Scientist: The target is NADPH-dependent 7-cyano-7-deazaguanine reductase, with this sequence: MNKTSVLGKKTQFKSSPLGYKFDKIKNKNVDTAYDIRITVPEFTSICPVTGQPDFATIIIDYVPNVLIVESKSFKLFIQSFRNFGIFHEDVILMIGKALKNSLKPKWIRCIGYFAPRGGIPIDVFWQSSIPPKNIYLPEINTTLLKINR

The starting design is a 94-residue minibinder: GFDEPFDPDGDPNEQIRFLARLVQAFSRYLERQRPSDPEEKEDVRDFAEAMIAAAFIINDIEDDPGNRDLRRRLDERIQLMIRLMNAWLRRQQQ

Here is the predicted structure of the unmutated complex.
């Protein structure tokens, strides 16, 4: 059976985060320091070791400079990981750094809370720098986020 | 093995396509045969880390195409990925 010949259509990279170009919106409030929080409650990627899906809640905070990510474009970027083989810490770094490089924010943080694979939950925390002192970063309560959203 | 030559002085759009093919090739081998010992798992981790670094370097090259240090570092990451994948294939075929 030659179904493997549809290789490009059935690959783990049907849509790929590699080289993704975000659509961006101009920040009309450049003179005000404020935080934008994006919550991805049901993130999925593939574990390179097992081939099984990994599940996570991802929370991104950034203080915009001149650019804000367009929400549909961000959604498509996140969806491109669905069949993409990548480790927990690497996915968080990739997402965080891709947004940093595209938006050039004043500050950005990317946090992932991964569902356990073998009973031990793993959380990954990355930030571009020390957080700005002139903003309030809301607390993170993942239970509350799921219930009240 | 993966025999496609990489051009570190090439067009970033071609470079990201090369990276995607390299990652796709390795991912397909991992689907068939998972790493089983700590050294193999470390190699997969090193591959993934080099992939991320390469993707960021290619993006930086788009903004600074004449930066020879970026191109050298990209080539180092790509060659590491190729070495890791080919070593993987040799071990799994023996």
């Amino acid at each position: 059976m030659n179904k493997t010949s549809v290789l490009g259509k059935k690959t783990q990279f049907k849509s790929s985060p590699l080289g993704y170009k975000f659509d961006k919106i101009k920040n009309k409030n450049v003179d005000t320091a404020y935080d934008i929080r994006i919550t991805v409650p049901e993130f999925t990627s593939i574990c390179p070791v097992t081939g099984q899906p990994d599940f996570a809640t991802i929370i991104i905070d950034y203080v915009p400079n001149v650019l804000i990510v367009e929400s549909k474009s961000f959604k498509l970027f996140i969806q491109s990981f669905r069949n993409f083989g990548i480790f927990h810490e690497d996915v968080i770094l990739m997402i965080g750094k891709a947004l940093k490089n595209s938006l050039k924010p004043k500050w950005i943080r990317c946090i992932g809370y991964f569902a356990p694979r073998g009973g031990i939950p793993i959380d990954v925390f990355w930030q571009s720098s020390i957080p700005p002192k002139n903003i309030y970063l809301p607390e993170i309560n993942t239970t509350l986020l799921k219930i009240n959203r | 093995g993966f025999d496609e030559p990489f051009d570190p002085d090439g067009d970033p759009n071609e470079q990201i396509r090369f990276l995607a093919r390299l990652v796709q090739a390795f991912s397909r081998y991992l689907e068939r045969q998972r790493p089983s010992d700590p050294e193999e798992k470390e190699d997969v981790r090193d591959f993934a880390e080099a992939m991320i670094a390469a993707a960021f370097i290619i993006n930086d090259i788009e903004d600074d195409p004449g930066n020879r240090d970026l191109r050298r570092r990209l080539d180092e990451r790509i060659q590491l990925m190729i070495r890791l994948m080919n070593a993987w294939l040799r071990r799994q075929q023996q």

How does it sit?

Colleague: The structures and outcomes here are all computed predictions, untested by experiment. The binder's first helix lays I16, L19 and V23 against target L18. Its connecting loop meets target V49 and T50, and its second helix runs across target P48, F87 and F84 toward M94 and K97.

Scientist: What happens with E49M, I52E and F56I?

Colleague: Binder E49 grazes target D90, I52 rests against target D90 and M94, and F56 against target M94 and K97. The variant scores below the start, which remains the running best. No reliable pose emerges, but a glutamate beside target D90 may be repelled.

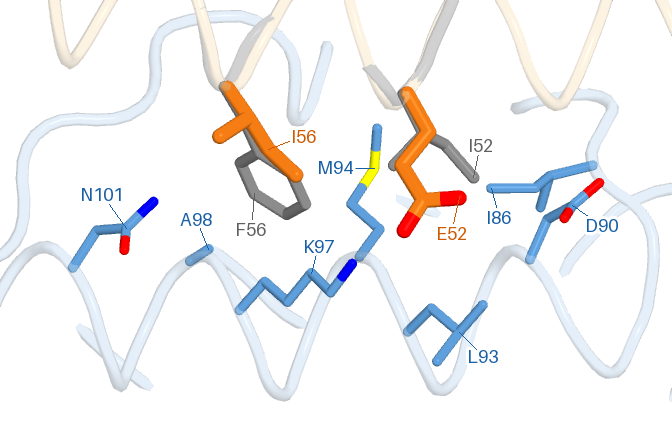
Binder I52E and F56I, overlaid on the earlier pose near target D90, M94 and K97, with old side chains gray, new ones orange and target residues blue. Throughout, dashed lines are the polar contacts of just the one model drawn; only those that persist from model to model count as bonds in the text.

Scientist: What about A20D, in the first helix?

Colleague: The alanine only brushes target L18. Predicted affinity increases greatly, making this the running best. The aspartate hydrogen-bonds to target S16 and lies against L18, so it probably supplies a polar partner that alanine's methyl group cannot.

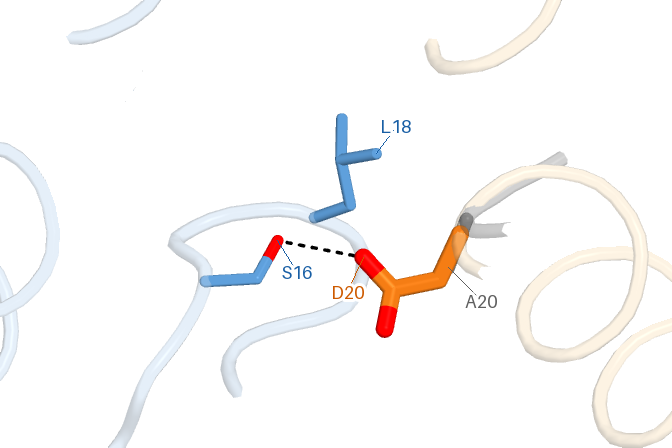
Binder A20D beside target S16 and L18.

Scientist: And R45Q with I52R?

Colleague: Binder R45 lies on target F87 and forms a salt bridge with E89, while binder I52 meets target D90. This scores far below the running best, with no dependable pose. Losing the bridge could matter, or arginine may fit poorly at 52 despite the nearby acid.

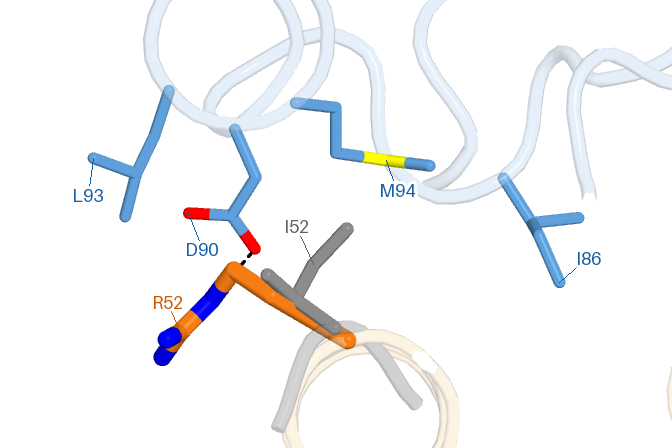
Binder I52R near target I86, D90, L93 and M94.

Scientist: How do R34F and M51I fare?

Colleague: In the binder's loop, R34 hydrogen-bonds to the backbone of target P48, and in its second helix M51 touches target F84. The modelled interface deteriorates sharply, and the binder's placement becomes uncertain. Phenylalanine's side chain cannot donate that hydrogen bond, though either mutation could be responsible.

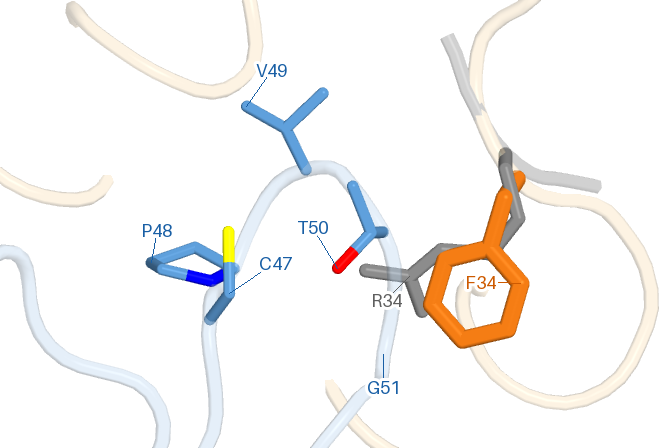
Binder R34F beside the target stretch from C47 to G51.

Scientist: What do N13D and N59W do?

Colleague: Binder N13 has no lasting contact, and N59 just reaches target N101. Predicted affinity increases, and both are carried forward. D13 forms a salt bridge with target K21, while W59 covers target K97, A98 and N101. Elsewhere, binder V44 picks up target V49, and binder R45 loses its bridge to target E89. Both charge pairing and the broad ring plausibly help, but their shares are unknown.

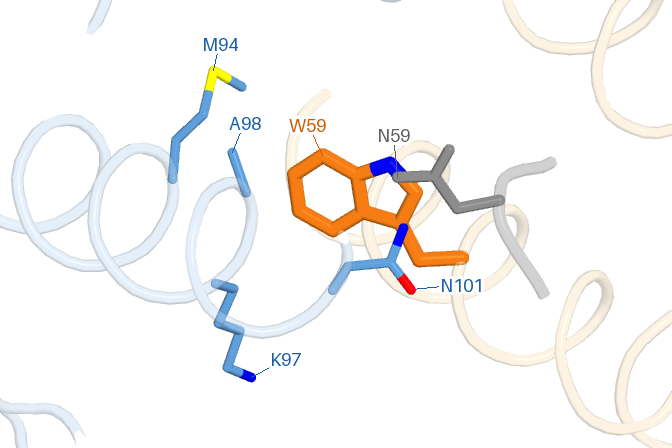
Binder N59W with target M94, K97, A98 and N101.

Scientist: Suppose the mutations are Q24L and K41Y.

Colleague: Binder Q24 skims target S15, S16 and F84, and K41 leans on target V49. The pair scores below the running best. L24 makes no steady contact and Y41 still meets target V49, so the contacts offer little explanation.

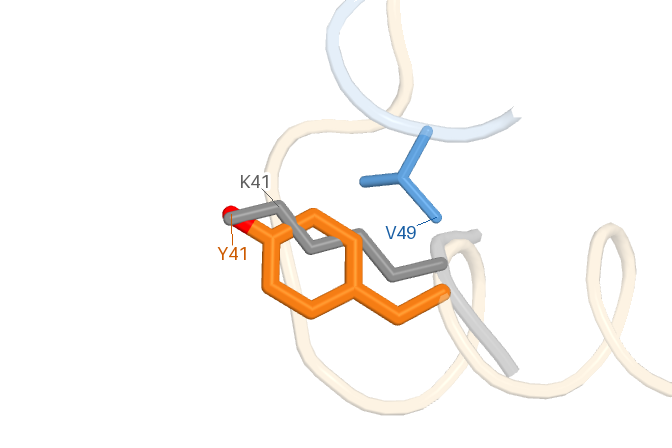
Binder K41Y next to target V49.

Scientist: What about D43I, R45I and E49K, all in the second helix?

Colleague: Of these, only R45 has a steady partner, target F87. The modelled interface improves, and all three join the running best. I45 touches both target V49 and F87, while I43 and K49 make no lasting contact. Isoleucine probably suits that nonpolar patch, although removing two acidic side chains may also contribute.

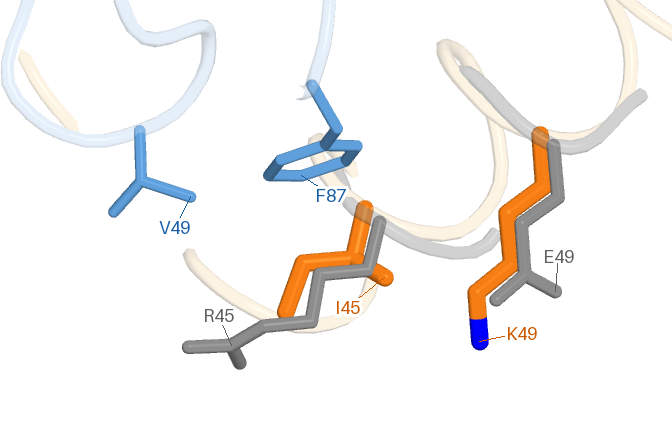
Binder R45I and E49K with target V49 and F87.

Scientist: And L19F, R34Q and I45V together?

Colleague: Binder L19 sits on target L18, and I45 on target V49 and F87. Binder R34 now hydrogen-bonds to the backbone of target P48 and V49 and rests against T50. Predicted affinity decreases steeply, with no trustworthy pose. Glutamine may be too short to replace arginine, but the other mutations also alter contact residues.

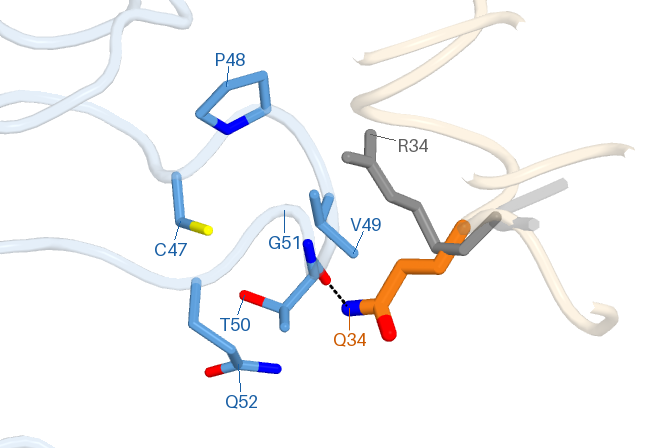
Binder R34Q near target P48, V49 and T50.

Scientist: What does A48K do alone?

Colleague: The alanine nestles against target P48 and F87. The variant scores below the running best. Lysine keeps those partners and reaches target G85, even hydrogen-bonding to its backbone. Fitting a long, charged side chain there may cost more than the bond repays.

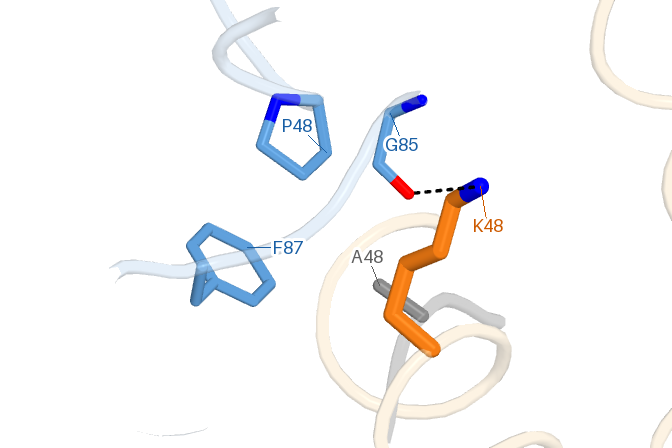
Binder A48K among target P48, G85 and F87.

Scientist: How about R34I, A48I and I52N?

Colleague: Binder R34 holds the backbone of target P48 and V49, A48 meets target P48 and F87, and I52 meets target I86 and D90. The modelled interface deteriorates greatly. I34 has no steady contact, binder P35 and K41 lose target V49, and binder V44 loses target P48. Meanwhile I48 adds target G85, N52 hydrogen-bonds to target D90 but leaves I86, and binder W59 gains target M94. The loosened grip on the target loop probably outweighs these additions.

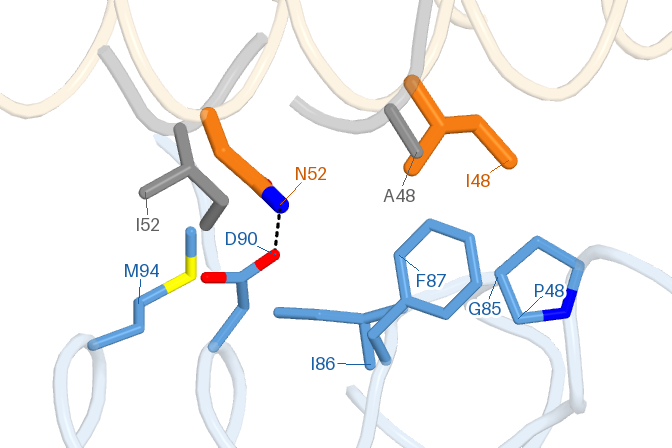
Binder I52N and A48I with target P48, G85, I86, F87 and D90.

Scientist: What comes of R28K with R34Y?

Colleague: Binder R28 has no stable partner, whereas R34 bonds to the target loop's backbone. This trial scores far below the running best and yields no reliable pose. Since R28K is conservative and outside the contacts, R34Y is the likelier cause.

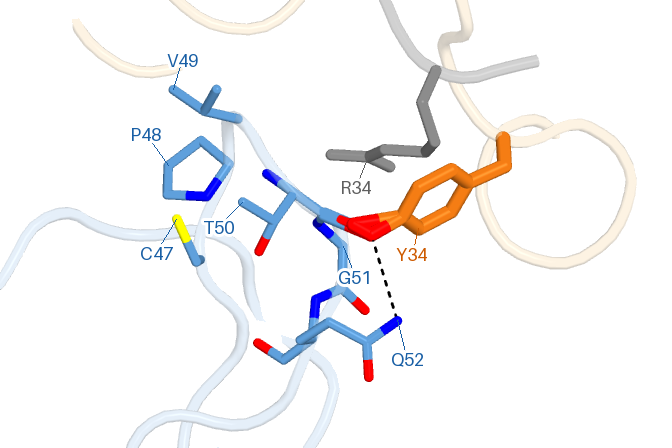
Binder R34Y beside the target stretch from C47 to Q52.

Scientist: And L19F paired with R34V?

Colleague: Binder L19 touches target L18, and R34 engages target P48, V49 and T50. There is a large decrease in predicted affinity, and the pose is unresolved. Valine offers neither arginine's reach nor its side-chain hydrogen bonds, though a bulkier residue at 19 could hurt too.

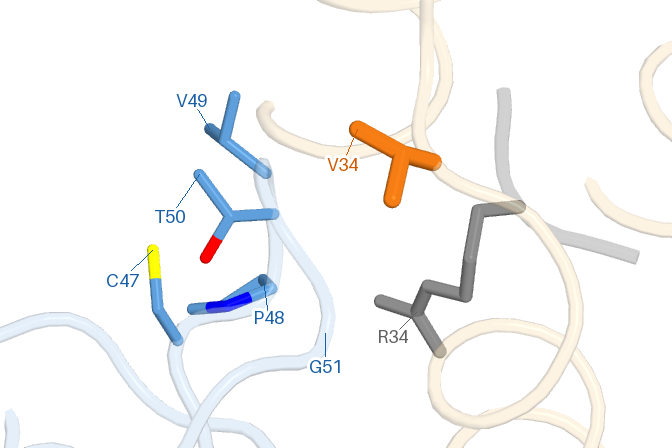
Binder R34V near target P48, V49 and T50.

Scientist: What happens with D20H, P35W and A48V?

Colleague: Binder D20 bonds to target S16 and touches L18, P35 lies on target V49, and A48 on target P48 and F87. The variant scores far below the running best. H20 only grazes its partners and W35 brushes target P48, while V48 keeps alanine's contacts. Binder R34 loses its backbone bonds, and V44 loses target V49. Replacing proline may reshape the binder's loop, compounding the loss at target S16.

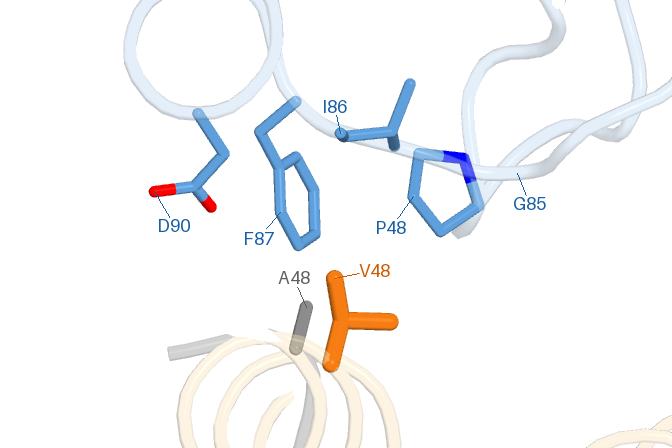
Binder A48V with target P48, G85, I86, F87 and D90.

Scientist: How do W59M and E62R compare?

Colleague: Binder W59 covers target K97, A98 and N101, and E62 hardly reaches target K21. Predicted affinity is essentially unchanged, so the running best stays. M59 keeps the same partners, while R62 brings a like charge near target K21. Binder K49 gains target F87, and I52 trades target I86 for M94. Methionine seems an adequate substitute here, though opposing effects could cancel.

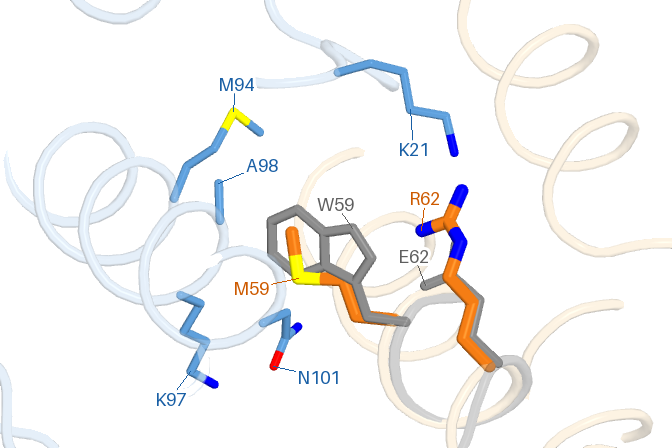
Binder W59M and E62R with target K21, K97, A98 and N101.

Scientist: What about M51L by itself?

Colleague: The methionine rests on target F84. With leucine, the modelled interface deteriorates. That contact persists, but binder V44 loses target V49. Perhaps the branched side chain shifts how the helix sits, where flexible methionine can adapt.

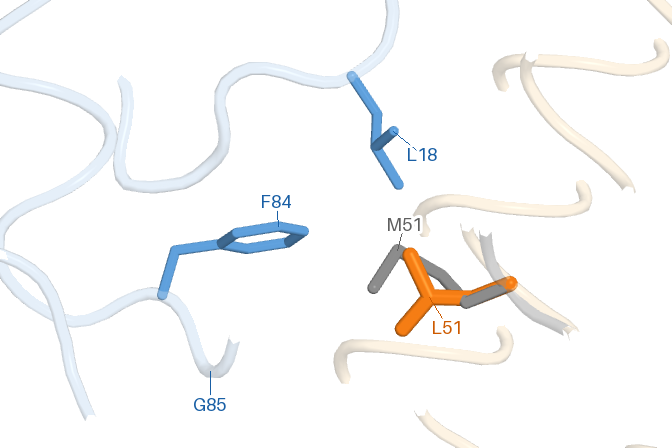
Binder M51L near target L18, F84 and G85.

Scientist: And V23I, I45Y and W59M?

Colleague: Binder V23 meets target L18 and F84, I45 spans target V49 and F87, and W59 lies along target K97, A98 and N101. This scores below the running best. I23 only skims its partners, Y45 loses target V49, and M59 loses target N101. Binder D20 also stops resting on target L18, while K49 gains target F87 and I52 again swaps target I86 for M94. Since W59M is tolerated alongside E62R, the changes at 23 and 45 are the stronger suspects.

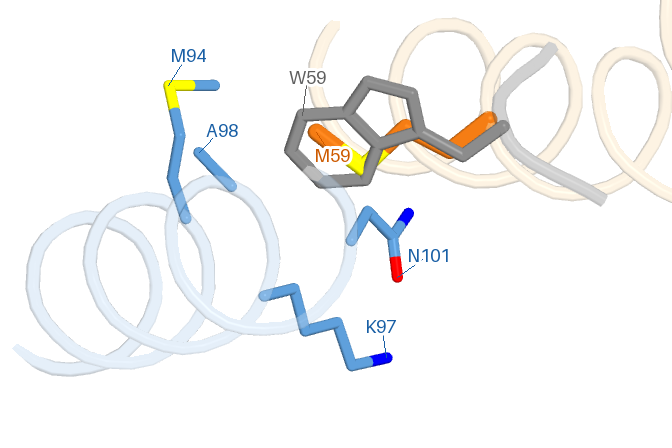
Binder W59M beside target M94, K97, A98 and N101.

Scientist: What does Q24W do?

Colleague: The glutamine lightly touches target S16 and F84. The variant scores about level with the running best and is not kept. Tryptophan finds no steady contact, so its extra surface apparently goes unused.

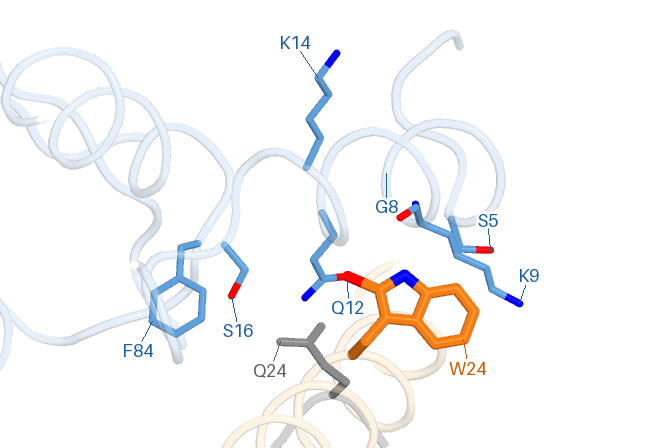
Binder Q24W with target Q12, K14, S16 and F84.

Scientist: Which design ranks highest overall?

Colleague: The one carrying N13D, A20D, D43I, R45I, E49K and N59W. It scores far above the start, and its interface is predicted with confidence. Its sequence is: GFDEPFDPDGDPDEQIRFLDRLVQAFSRYLERQRPSDPEEKEIVIDFAKAMIAAAFIIWDIEDDPGNRDLRRRLDERIQLMIRLMNAWLRRQQQ

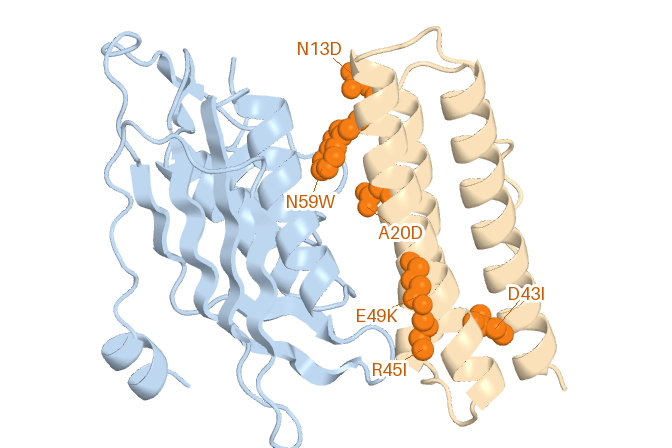
The whole final complex, with the target pale blue, the binder pale orange and side chains that differ from the start as orange spheres.

Scientist: So what does this target want from a binder?

Colleague: The predictions favor nonpolar packing flanked by specific polar contacts. On the binder's first helix, I16, L19 and V23 gather around target L18. Aspartate at 20, bonding to target S16, is the clearest single gain, and aspartate at 13 pairs with target K21. In the binder's loop, they favor arginine at 34 for the backbone of target P48 and V49, with proline beside it. Every variant replacing that arginine scores far lower, although each carries other mutations.

Along the binder's second helix, they favor aliphatic residues at 44 and 45 and a small alanine at 48 against target P48, V49 and F87. Methionine at 51 meets target F84, and isoleucine at 52 meets target I86 and D90. Large nonpolar side chains at 56 and 59 cover the target helix from L93 to N101, and binder D63 pairs with target K104.

The predictions argue against lysine at binder position 48 and leucine at 51, each tested alone, and less directly against charged or polar residues at 52. They also show that a new hydrogen bond need not raise predicted affinity, so it is worth checking what the surrounding interface gives up.